# Reading the interface between a minibinder and an HTH crp-type protein

The surface we are looking at is a set of beta strands, with neighboring loops and a little helix, on an HTH crp-type domain-containing protein from Betaproteobacteria. A 69-residue minibinder covers it, pairing its own strands with the target's. Every structure and every effect on binding here is computed, and none is measured.

Here is the target, which may be one domain of the protein: MLRLDSPQAGGERFASLAIANDIVGCETLLFGVYTFSACALTDCEIVPWPEGEAGLAGDSLLATLARAQQRAAEVVALRGGQAVDRVLALVRLLVESDGQVVLPTRQAIADITDLRFETVSRVIKQLERSGILNPARVVGVHATRSFHYAG

Here is the starting binder: MIFPVDSPEEARAALRRIFAEADEAEDPSALTFEIDVAPGLNILFLVRRRRGRSAGKTIRFRRRPRRRR

Computed backbone of the complex, before any changes:
């Protein structure tokens, strides 16, 4: 997962997220420049798009637009409402089809959800005690960041 | 560190090198990289899953300024 930041007076400000299968950099098609920076918060990579056999570029661009609009709404939802609901929304964004999820650090979660670090830590422990997040082992990931999502 | 690229293939090579260097770094959060895309070239990027230590990397995407005659 990438955190996308835009430049502002006094530094860079959280603007958006990009997850696996998201396309970034579309603003260059309109503005001729890139308007954000990216920081990897979970294991990912960035490659030029389209990749390989890109025979459906037109359909892929329309799908990319729809996905970007959906992502924007999901990011807004991460920053409002009850703390447990914000953290759960992030979990659901990152969960794979097999129920496995690798989370960012608790500080990165706090920054994304506009919560205090202590609040995020308490919410994650609550989700573990309730059985919604079950600690799991993933090779190359800290044990505190890998879970099975039961919800 | 700035990686000038004149094609999607060069961008792929630069990004692969950036992530490899960040994986080997003692403090990857202290590293910044730029991809400097040639004028008139618009490259879009796909986010993919990758194993390894990638947290704290900062990657900036910048287009090379167009030269006027």
């Amino acid at each position: 997962m990438l955190r996308l930041d835009s430049p502002q007076a006094g530094g860079e400000r959280f603007a958006s997220l990009a997850i696996a299968n998201d396309i970034v950099g579309c603003e260059t098609l309109l503005f001729g420049v890139y308007t954000f920076s990216a920081c990897a918060l979970t294991d990912c990579e960035i490659v030029p798009w389209p990749e390989g056999e890109a025979g459906l570029a037109g359909d892929s661009l329309l799908a990319t637009l729809a996905r970007a609009q959906q992502r924007a709404a999901e990011v807004v939802a991460l920053r409002g409402g009850q703390a447990v609901d914000r953290v759960l929304a992030l979990v659901r964004l990152l969960v794979e089809s097999d129920g496995q999820v690798v989370l960012p650090t608790r500080q990165a979660i706090a920054d994304i959800t506009d919560l205090r670090f202590e609040t995020v830590s308490r919410v994650i422990k609550q989700l573990e005690r309730s059985g919604i997040l079950n600690p799991a082992r993933v090779v190359g990931v800290h044990a505190t960041r890998s879970f099975h999502y039961a919800g | 560190m700035i990686f000038p690229v004149d094609s999607p293939e060069e961008a792929r090579a630069a990004l692969r090198r950036i992530f490899a260097e960040a994986d080997e770094a003692e403090d990857p959060s202290a590293l910044t990289f730029e991809i400097d895309v040639a004028p008139g070239l618009n490259i879009l990027f796909l986010v993919r899953r990758r194993r390894g230590r990638s947290a704290g990397k900062t990657i900036r995407f910048r287009r090379r300024p167009r030269r006027r005659r």

Each trial mutates the best binder so far, which we call the baseline.

## Trial 1: L44P and R63L

Carrying L44P and R63L, the binder is predicted to bind better than the starting design. In a binder loop, Pro44 keeps leucine's contacts with the target's Cys26, Leu29 and Trp49 but loses Ile23. On the binder's fourth strand, Arg63 lay against the target's Gly32 and Val33, whereas Leu63 makes a backbone hydrogen bond with Ala38. The whole pose shifts, so we cannot credit either mutation alone. Both enter the baseline.

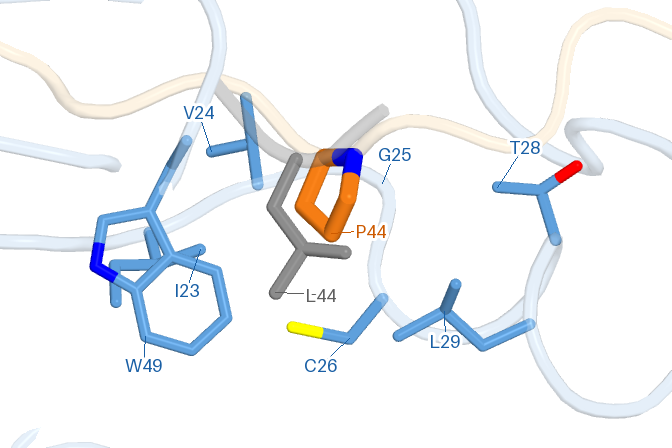
L44P is shown near the target's Ile23, Cys26, Leu29 and Trp49, with the old side chain gray, the new one orange and target residues blue. These views use one predicted model apiece and draw its polar contacts as dashes; the text follows the consensus of the predictions, so the two can differ.

## Trial 2: L15A

Set against the baseline, L15A gives weaker predicted binding. Leu15, on the binder's first helix, rests on the target's Ile46 and Pro48, and alanine reaches only Ile46. A methyl group is probably too small to cover this nonpolar patch, so we keep leucine.

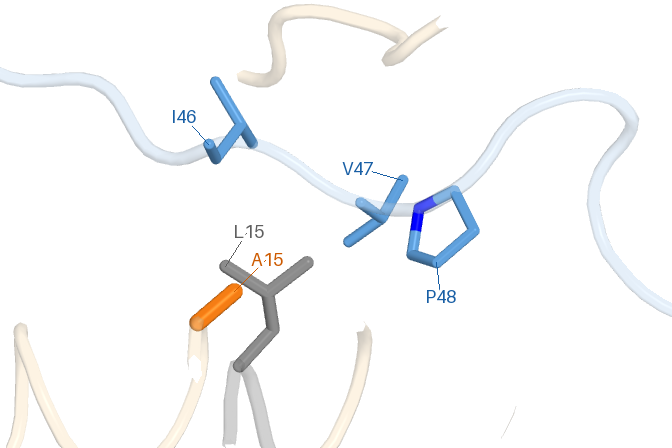
L15A is shown beside the target's Ile46, Val47 and Pro48.

## Trial 3: L46R and F61L

Now we change the binder with L46R and F61L, and the predicted outcome is a steep decline. On the third strand, Arg46 keeps its backbone pairing with the target's Val47 and adds salt bridges to Glu51 and Asp59. On the fourth, Phe61 touched the target's Leu2, Ala40, Cys44, Glu45 and Ile46, but leucine retains only Ile46.

Losing the ring's broad coverage may outweigh the new salt bridges, though the pair does not let us separate the effects. Neither mutation is kept.

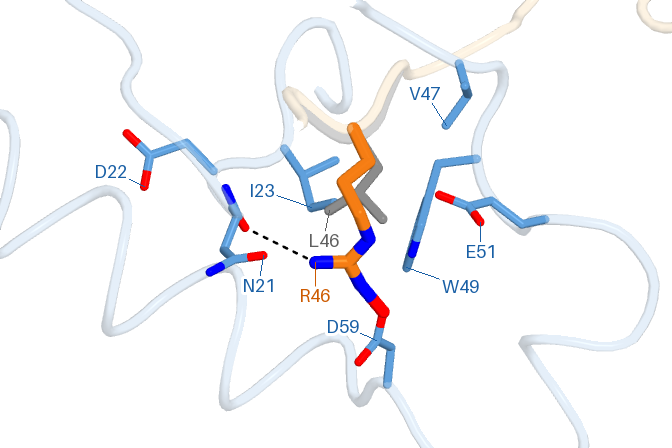
L46R is shown among the target's Asn21, Ile23, Val47, Trp49, Glu51 and Asp59.

## Trial 4: K57V

The K57V variant probably binds the target better, according to the prediction. In the baseline, the binder's Lys57 leans on the target's Gly140. With valine, the pose shifts and this fourth-strand position recovers the backbone hydrogen bond to the target's Ala40 that it had at the start. Valine branches close to the backbone and favors an extended strand, which may steady the pairing. K57V joins the baseline.

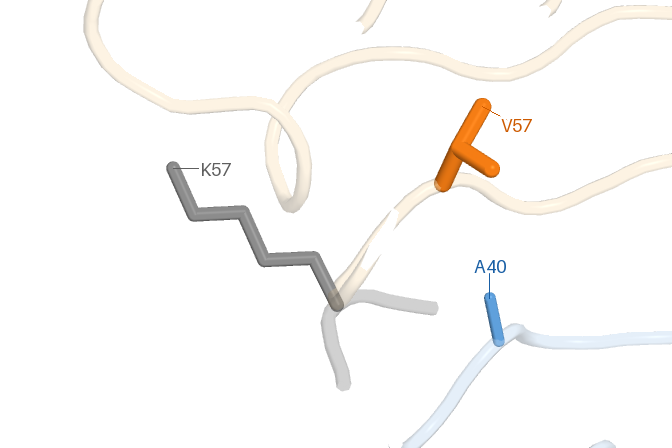
K57V is shown by the target's Ala40, with the old binder laid onto the new pose.

## Trial 5: L46P

If we test L46P, it is expected to come out level with the baseline. The binder's Pro46 gives up the target's Asn21 and Glu51, picks up Ile23, and still touches Val47 and Trp49. Proline often disrupts strands because it has no amide hydrogen, yet the backbone bond to the target's Val47 survives, presumably through proline's carbonyl. Leucine stays.

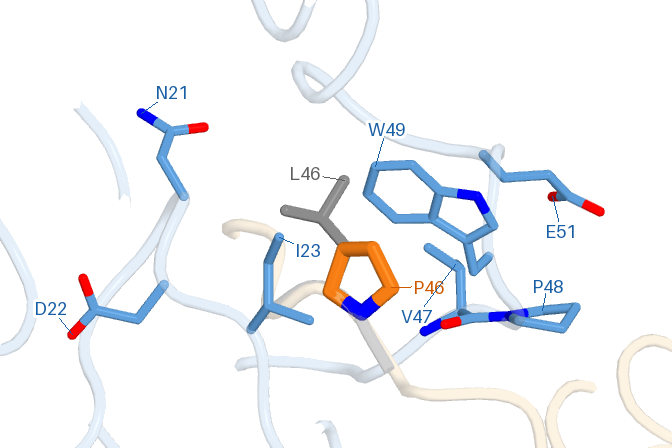
L46P is shown with the target's Asn21, Ile23, Val47, Trp49 and Glu51.

## Trial 6: F45Y

With F45Y, the binder's computed affinity stays about where it was. This third-strand ring sits against the target's Tyr34, Ile46, Val47 and Pro48, while its backbone pairs with Val24. Tyrosine preserves all of that and adds a hydrogen bond to Tyr34. The new bond may only repay the cost of taking a hydroxyl out of water. We keep phenylalanine.

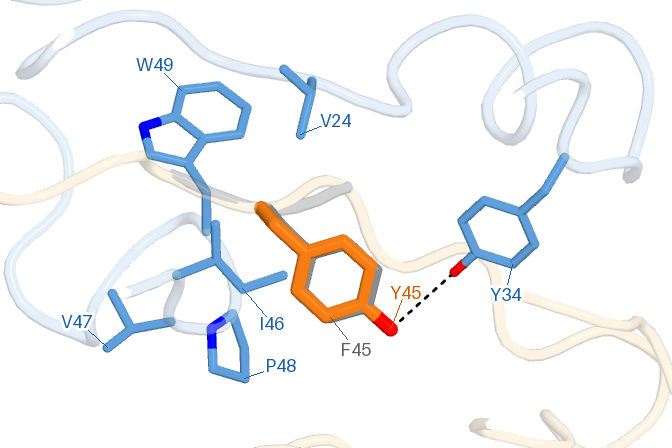
F45Y is shown among the target's Val24, Tyr34, Ile46, Val47 and Pro48.

## Trial 7: L15F and R49F

Carrying L15F and R49F, the binder is predicted to bind worse than the baseline. On the helix, Phe15 touches the target's Ile46 but loses leucine's contact with Val47. In a binder loop, Arg49 rested on the target's Ala20, and its replacement only grazes Ala20, Asp43, Cys44 and Glu45. Neither ring seems to find a snug seat. Either could be responsible, and both are dropped.

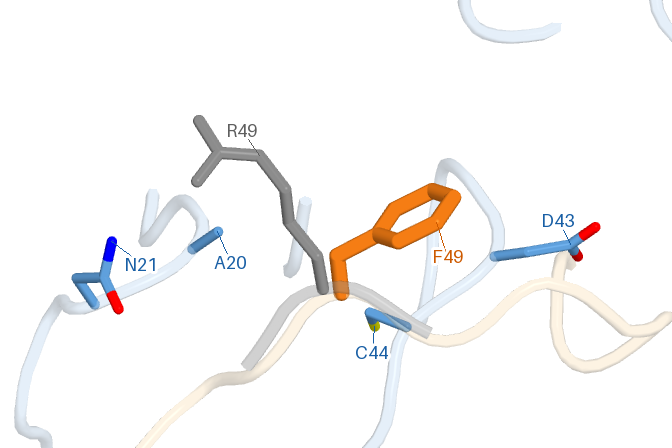
R49F is shown near the target's Ala20, Asn21, Asp43 and Cys44.

## Trial 8: I59H

For I59H versus the baseline, the prediction is much weaker binding. The binder's Ile59 ties the fourth strand to the target's Ala38 through the backbone. Histidine loses that bond and merely brushes Ala40. The pose shifts, and the binder's Leu15 and Phe19 lose contacts too. As at position 57, a branched, nonpolar residue may be holding the strand in place, so isoleucine remains.

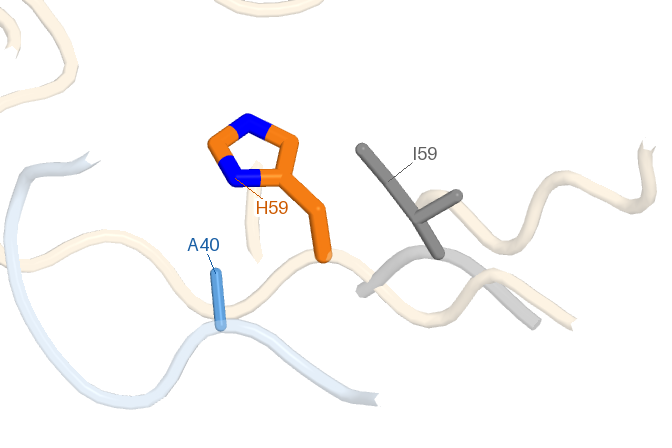
I59H is shown by the target's Ala40, with the old binder laid onto the new pose.

## Trial 9: P44L

We next put leucine back in the binder's loop with P44L, and the predicted outcome is essentially no change. Leu44 adds the target's Ile23 and Gly25 to the contacts with Cys26, Leu29 and Trp49, while its neighbor Phe45 loses the target's Val47 and Pro48. Either nonpolar residue appears to serve, which hints that trial 1 owed more to position 63. Proline stays.

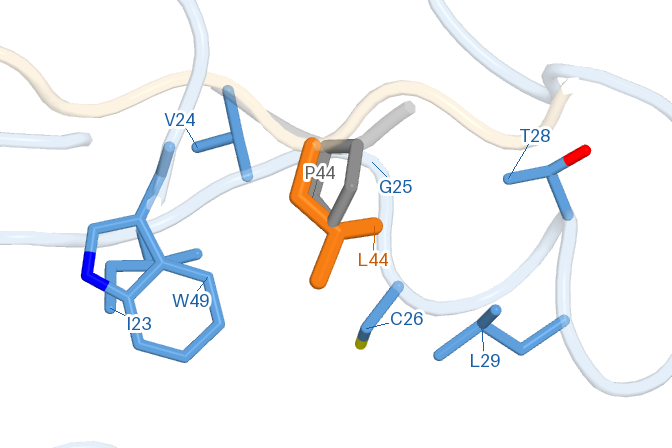
P44L is shown with the target's Ile23, Gly25, Cys26, Leu29 and Trp49.

## Trial 10: L46E

In the model, the L46E variant probably binds about as well as the baseline. The binder's Glu46 lies against the target's Ile23 and Trp49 and keeps the backbone bond to Val47, while losing the contacts with Asn21 and Glu51. Since even a negative charge is tolerated, the backbone may matter more here than the side chain. We stay with leucine.

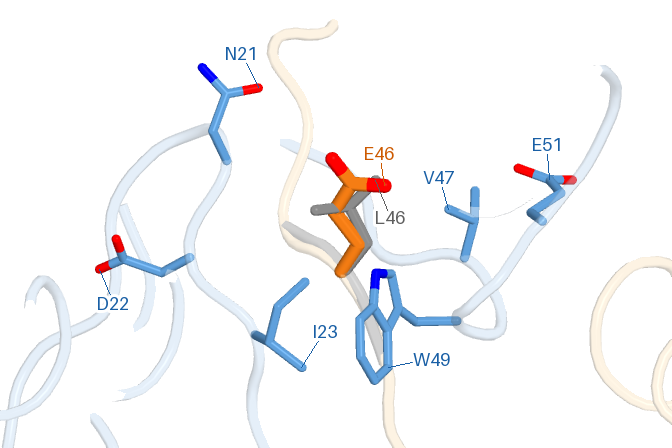
L46E is shown among the target's Asn21, Ile23, Val47, Trp49 and Glu51.

## Trial 11: L63V

Put to the test, L63V is expected to come out ahead of the baseline. By now the binder's Leu63 rests on the target's Gly32 and Tyr34, and valine moves that contact to Val33 and Tyr34. A compact, strand-favoring side chain plausibly fits these nonpolar neighbors more closely. L63V is carried forward.

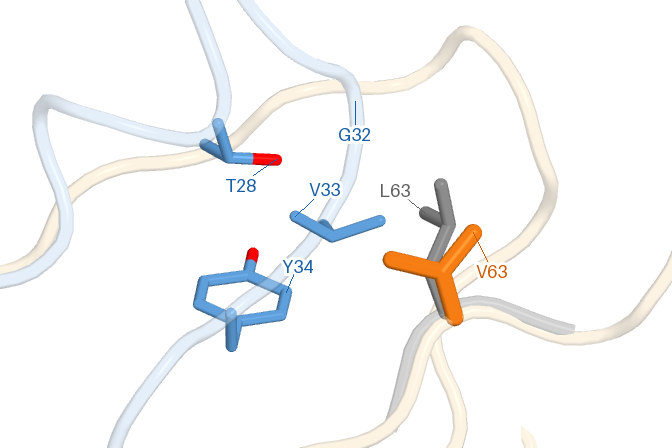
L63V is shown beside the target's Gly32, Val33 and Tyr34.

## Trial 12: S54G

With S54G, the predicted affinity falls. Ser54, in the binder loop before the fourth strand, hydrogen-bonds through its backbone to the target's Asp43 and through its hydroxyl to the backbone of Cys44. Glycine loses both, and the binder's Ala55 also lets go of Asp43. Removing the hydroxyl and adding flexibility probably loosens this turn, so serine stays.

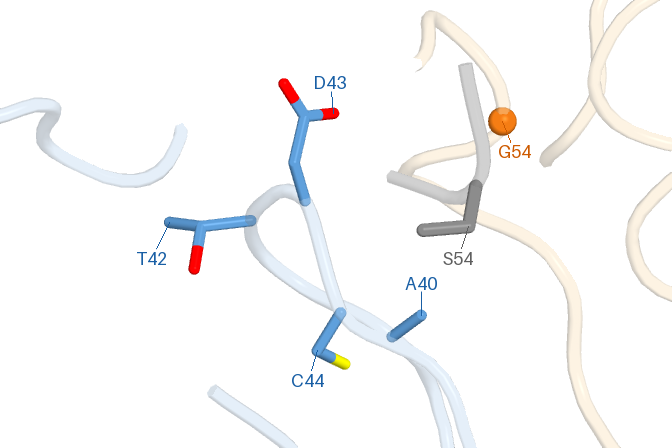
S54G is shown near the target's Thr42, Asp43 and Cys44.

## Trial 13: F45Y

Carrying F45Y on this newer baseline, the binder is predicted to bind much as it does without it. Tyr45 again keeps the ring's contacts and adds a hydrogen bond to the target's Tyr34. The shared aromatic ring seems to do the work, and we leave phenylalanine in place.

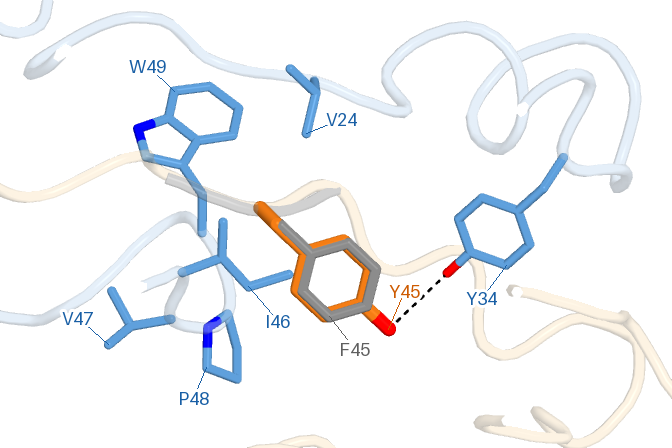
F45Y is shown with the target's Val24, Tyr34, Ile46, Val47 and Pro48.

## Trial 14: L46M

Compared with the baseline, L46M gives roughly equivalent predicted binding. The binder's Met46 keeps leucine's contacts with the target's Asn21, Val47 and Trp49 and also reaches Ile23, while Phe45 slips off the target's Ile46. Leucine stays. This position's tolerance makes F61L the likelier cause of the drop in trial 3, although arginine is never tried alone.

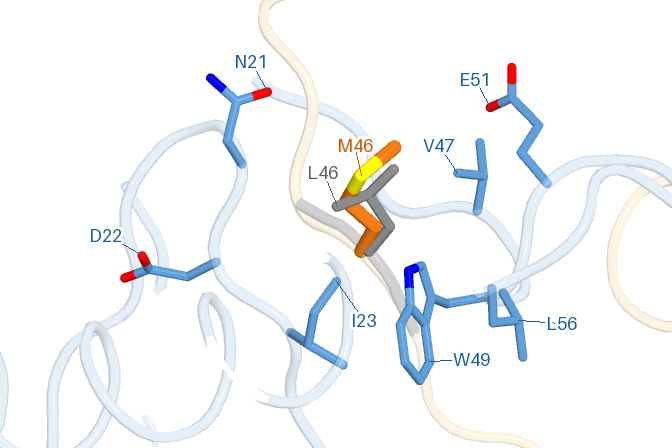
L46M is shown among the target's Asn21, Ile23, Val47 and Trp49.

## Trial 15: V63R

We return the binder's original arginine with V63R, and the predicted outcome is a decline. Arg63 hydrogen-bonds to the target's Thr28 and the backbone of Gly32, but gives up valine's contacts with Val33 and Tyr34. Polar bonds made in competition with water apparently do not make up for that nonpolar fit. We keep valine.

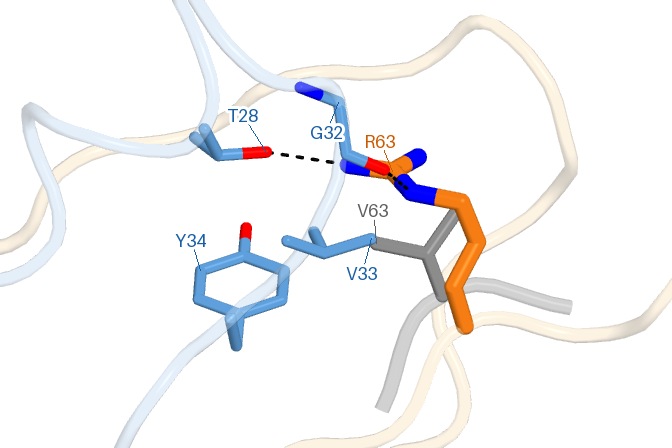
V63R is shown beside the target's Thr28, Gly32, Val33 and Tyr34.

## Trial 16: V57S

The V57S variant probably binds far worse, the model tells us. The binder's Ser57 loses the backbone bond to the target's Ala40 and only skims Asp43 and Gly140. The pose shifts, taking contacts from the binder's Leu15 and Phe19. Serine, like lysine, favors strands less than valine does, which fits our idea that this position steadies the pairing. Valine remains.

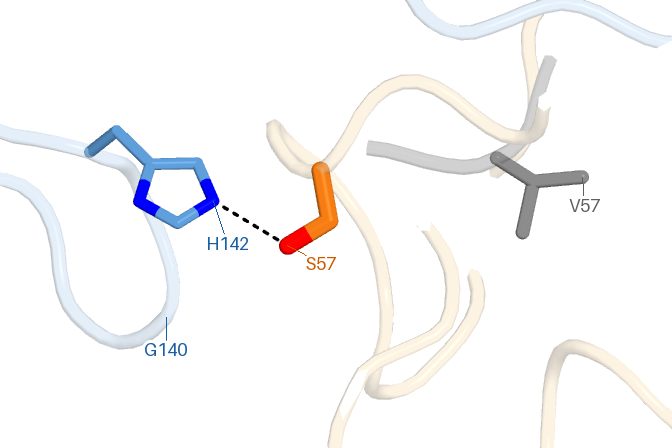
V57S is shown near the target's Gly140 and His142, with the old binder laid onto the new pose.

## Trial 17: L15M

If we try L15M, it is expected to finish level with the baseline. The binder's Met15 keeps the target's Ile46 but loses Val47. Alanine also touched only Ile46 and fared worse, so the contacts alone do not explain this. Methionine's leucine-like bulk may be the difference. Leucine stays.

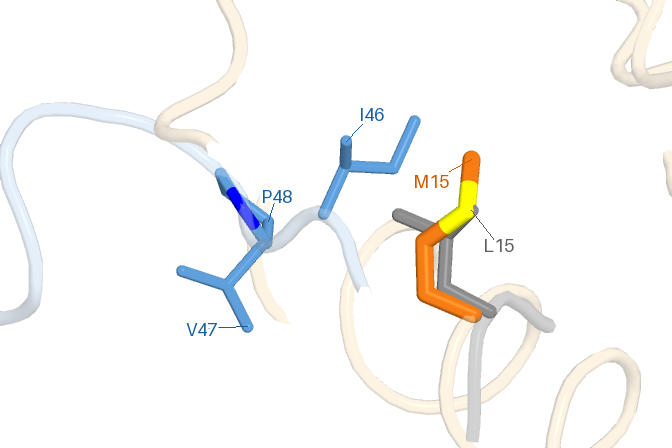
L15M is shown beside the target's Ile46, Val47 and Pro48.

## What this target wants from a binder

The best design comes from trial 11 and differs from the start by L44P, K57V and R63V. It is predicted to bind far better than the starting binder, with a confidently modelled interface.

Here is its sequence: MIFPVDSPEEARAALRRIFAEADEAEDPSALTFEIDVAPGLNIPFLVRRRRGRSAGVTIRFRVRPRRRR

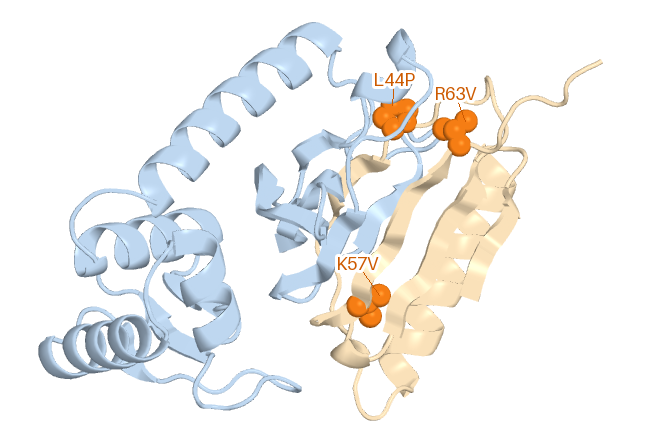
The final complex is shown with the target pale blue, the binder pale orange and the side chains that differ from the start as orange spheres.

The predictions favor a binder that holds this target through backbone pairing. Binder residues 44 to 48 run along the target's Asn21, Asp22, Val24, Glu45, Val47 and Trp49, while the fourth strand pairs with Ala38 and Ala40. That strand does best with branched, nonpolar side chains: valine at 57, isoleucine at 59, and valine at 63 against the target's Val33 and Tyr34.

Around the target's Ile46, the predictions favor nonpolar cover from the binder: leucine or methionine at 15, either phenylalanine or tyrosine at 45 and, less certainly, phenylalanine at 61. They also favor serine at 54, hydrogen-bonded to the target's Asp43 and Cys44. There is more freedom at binder position 44, which takes proline or leucine, and at 46, which takes leucine, proline, glutamate or methionine.

The predictions steer us away from polar replacements at binder positions 57, 59 and 63, and from trimming 15 to alanine or 54 to glycine. Against this surface, they give us little reason to trade strand pairing or a close nonpolar fit for an extra hydrogen bond or salt bridge.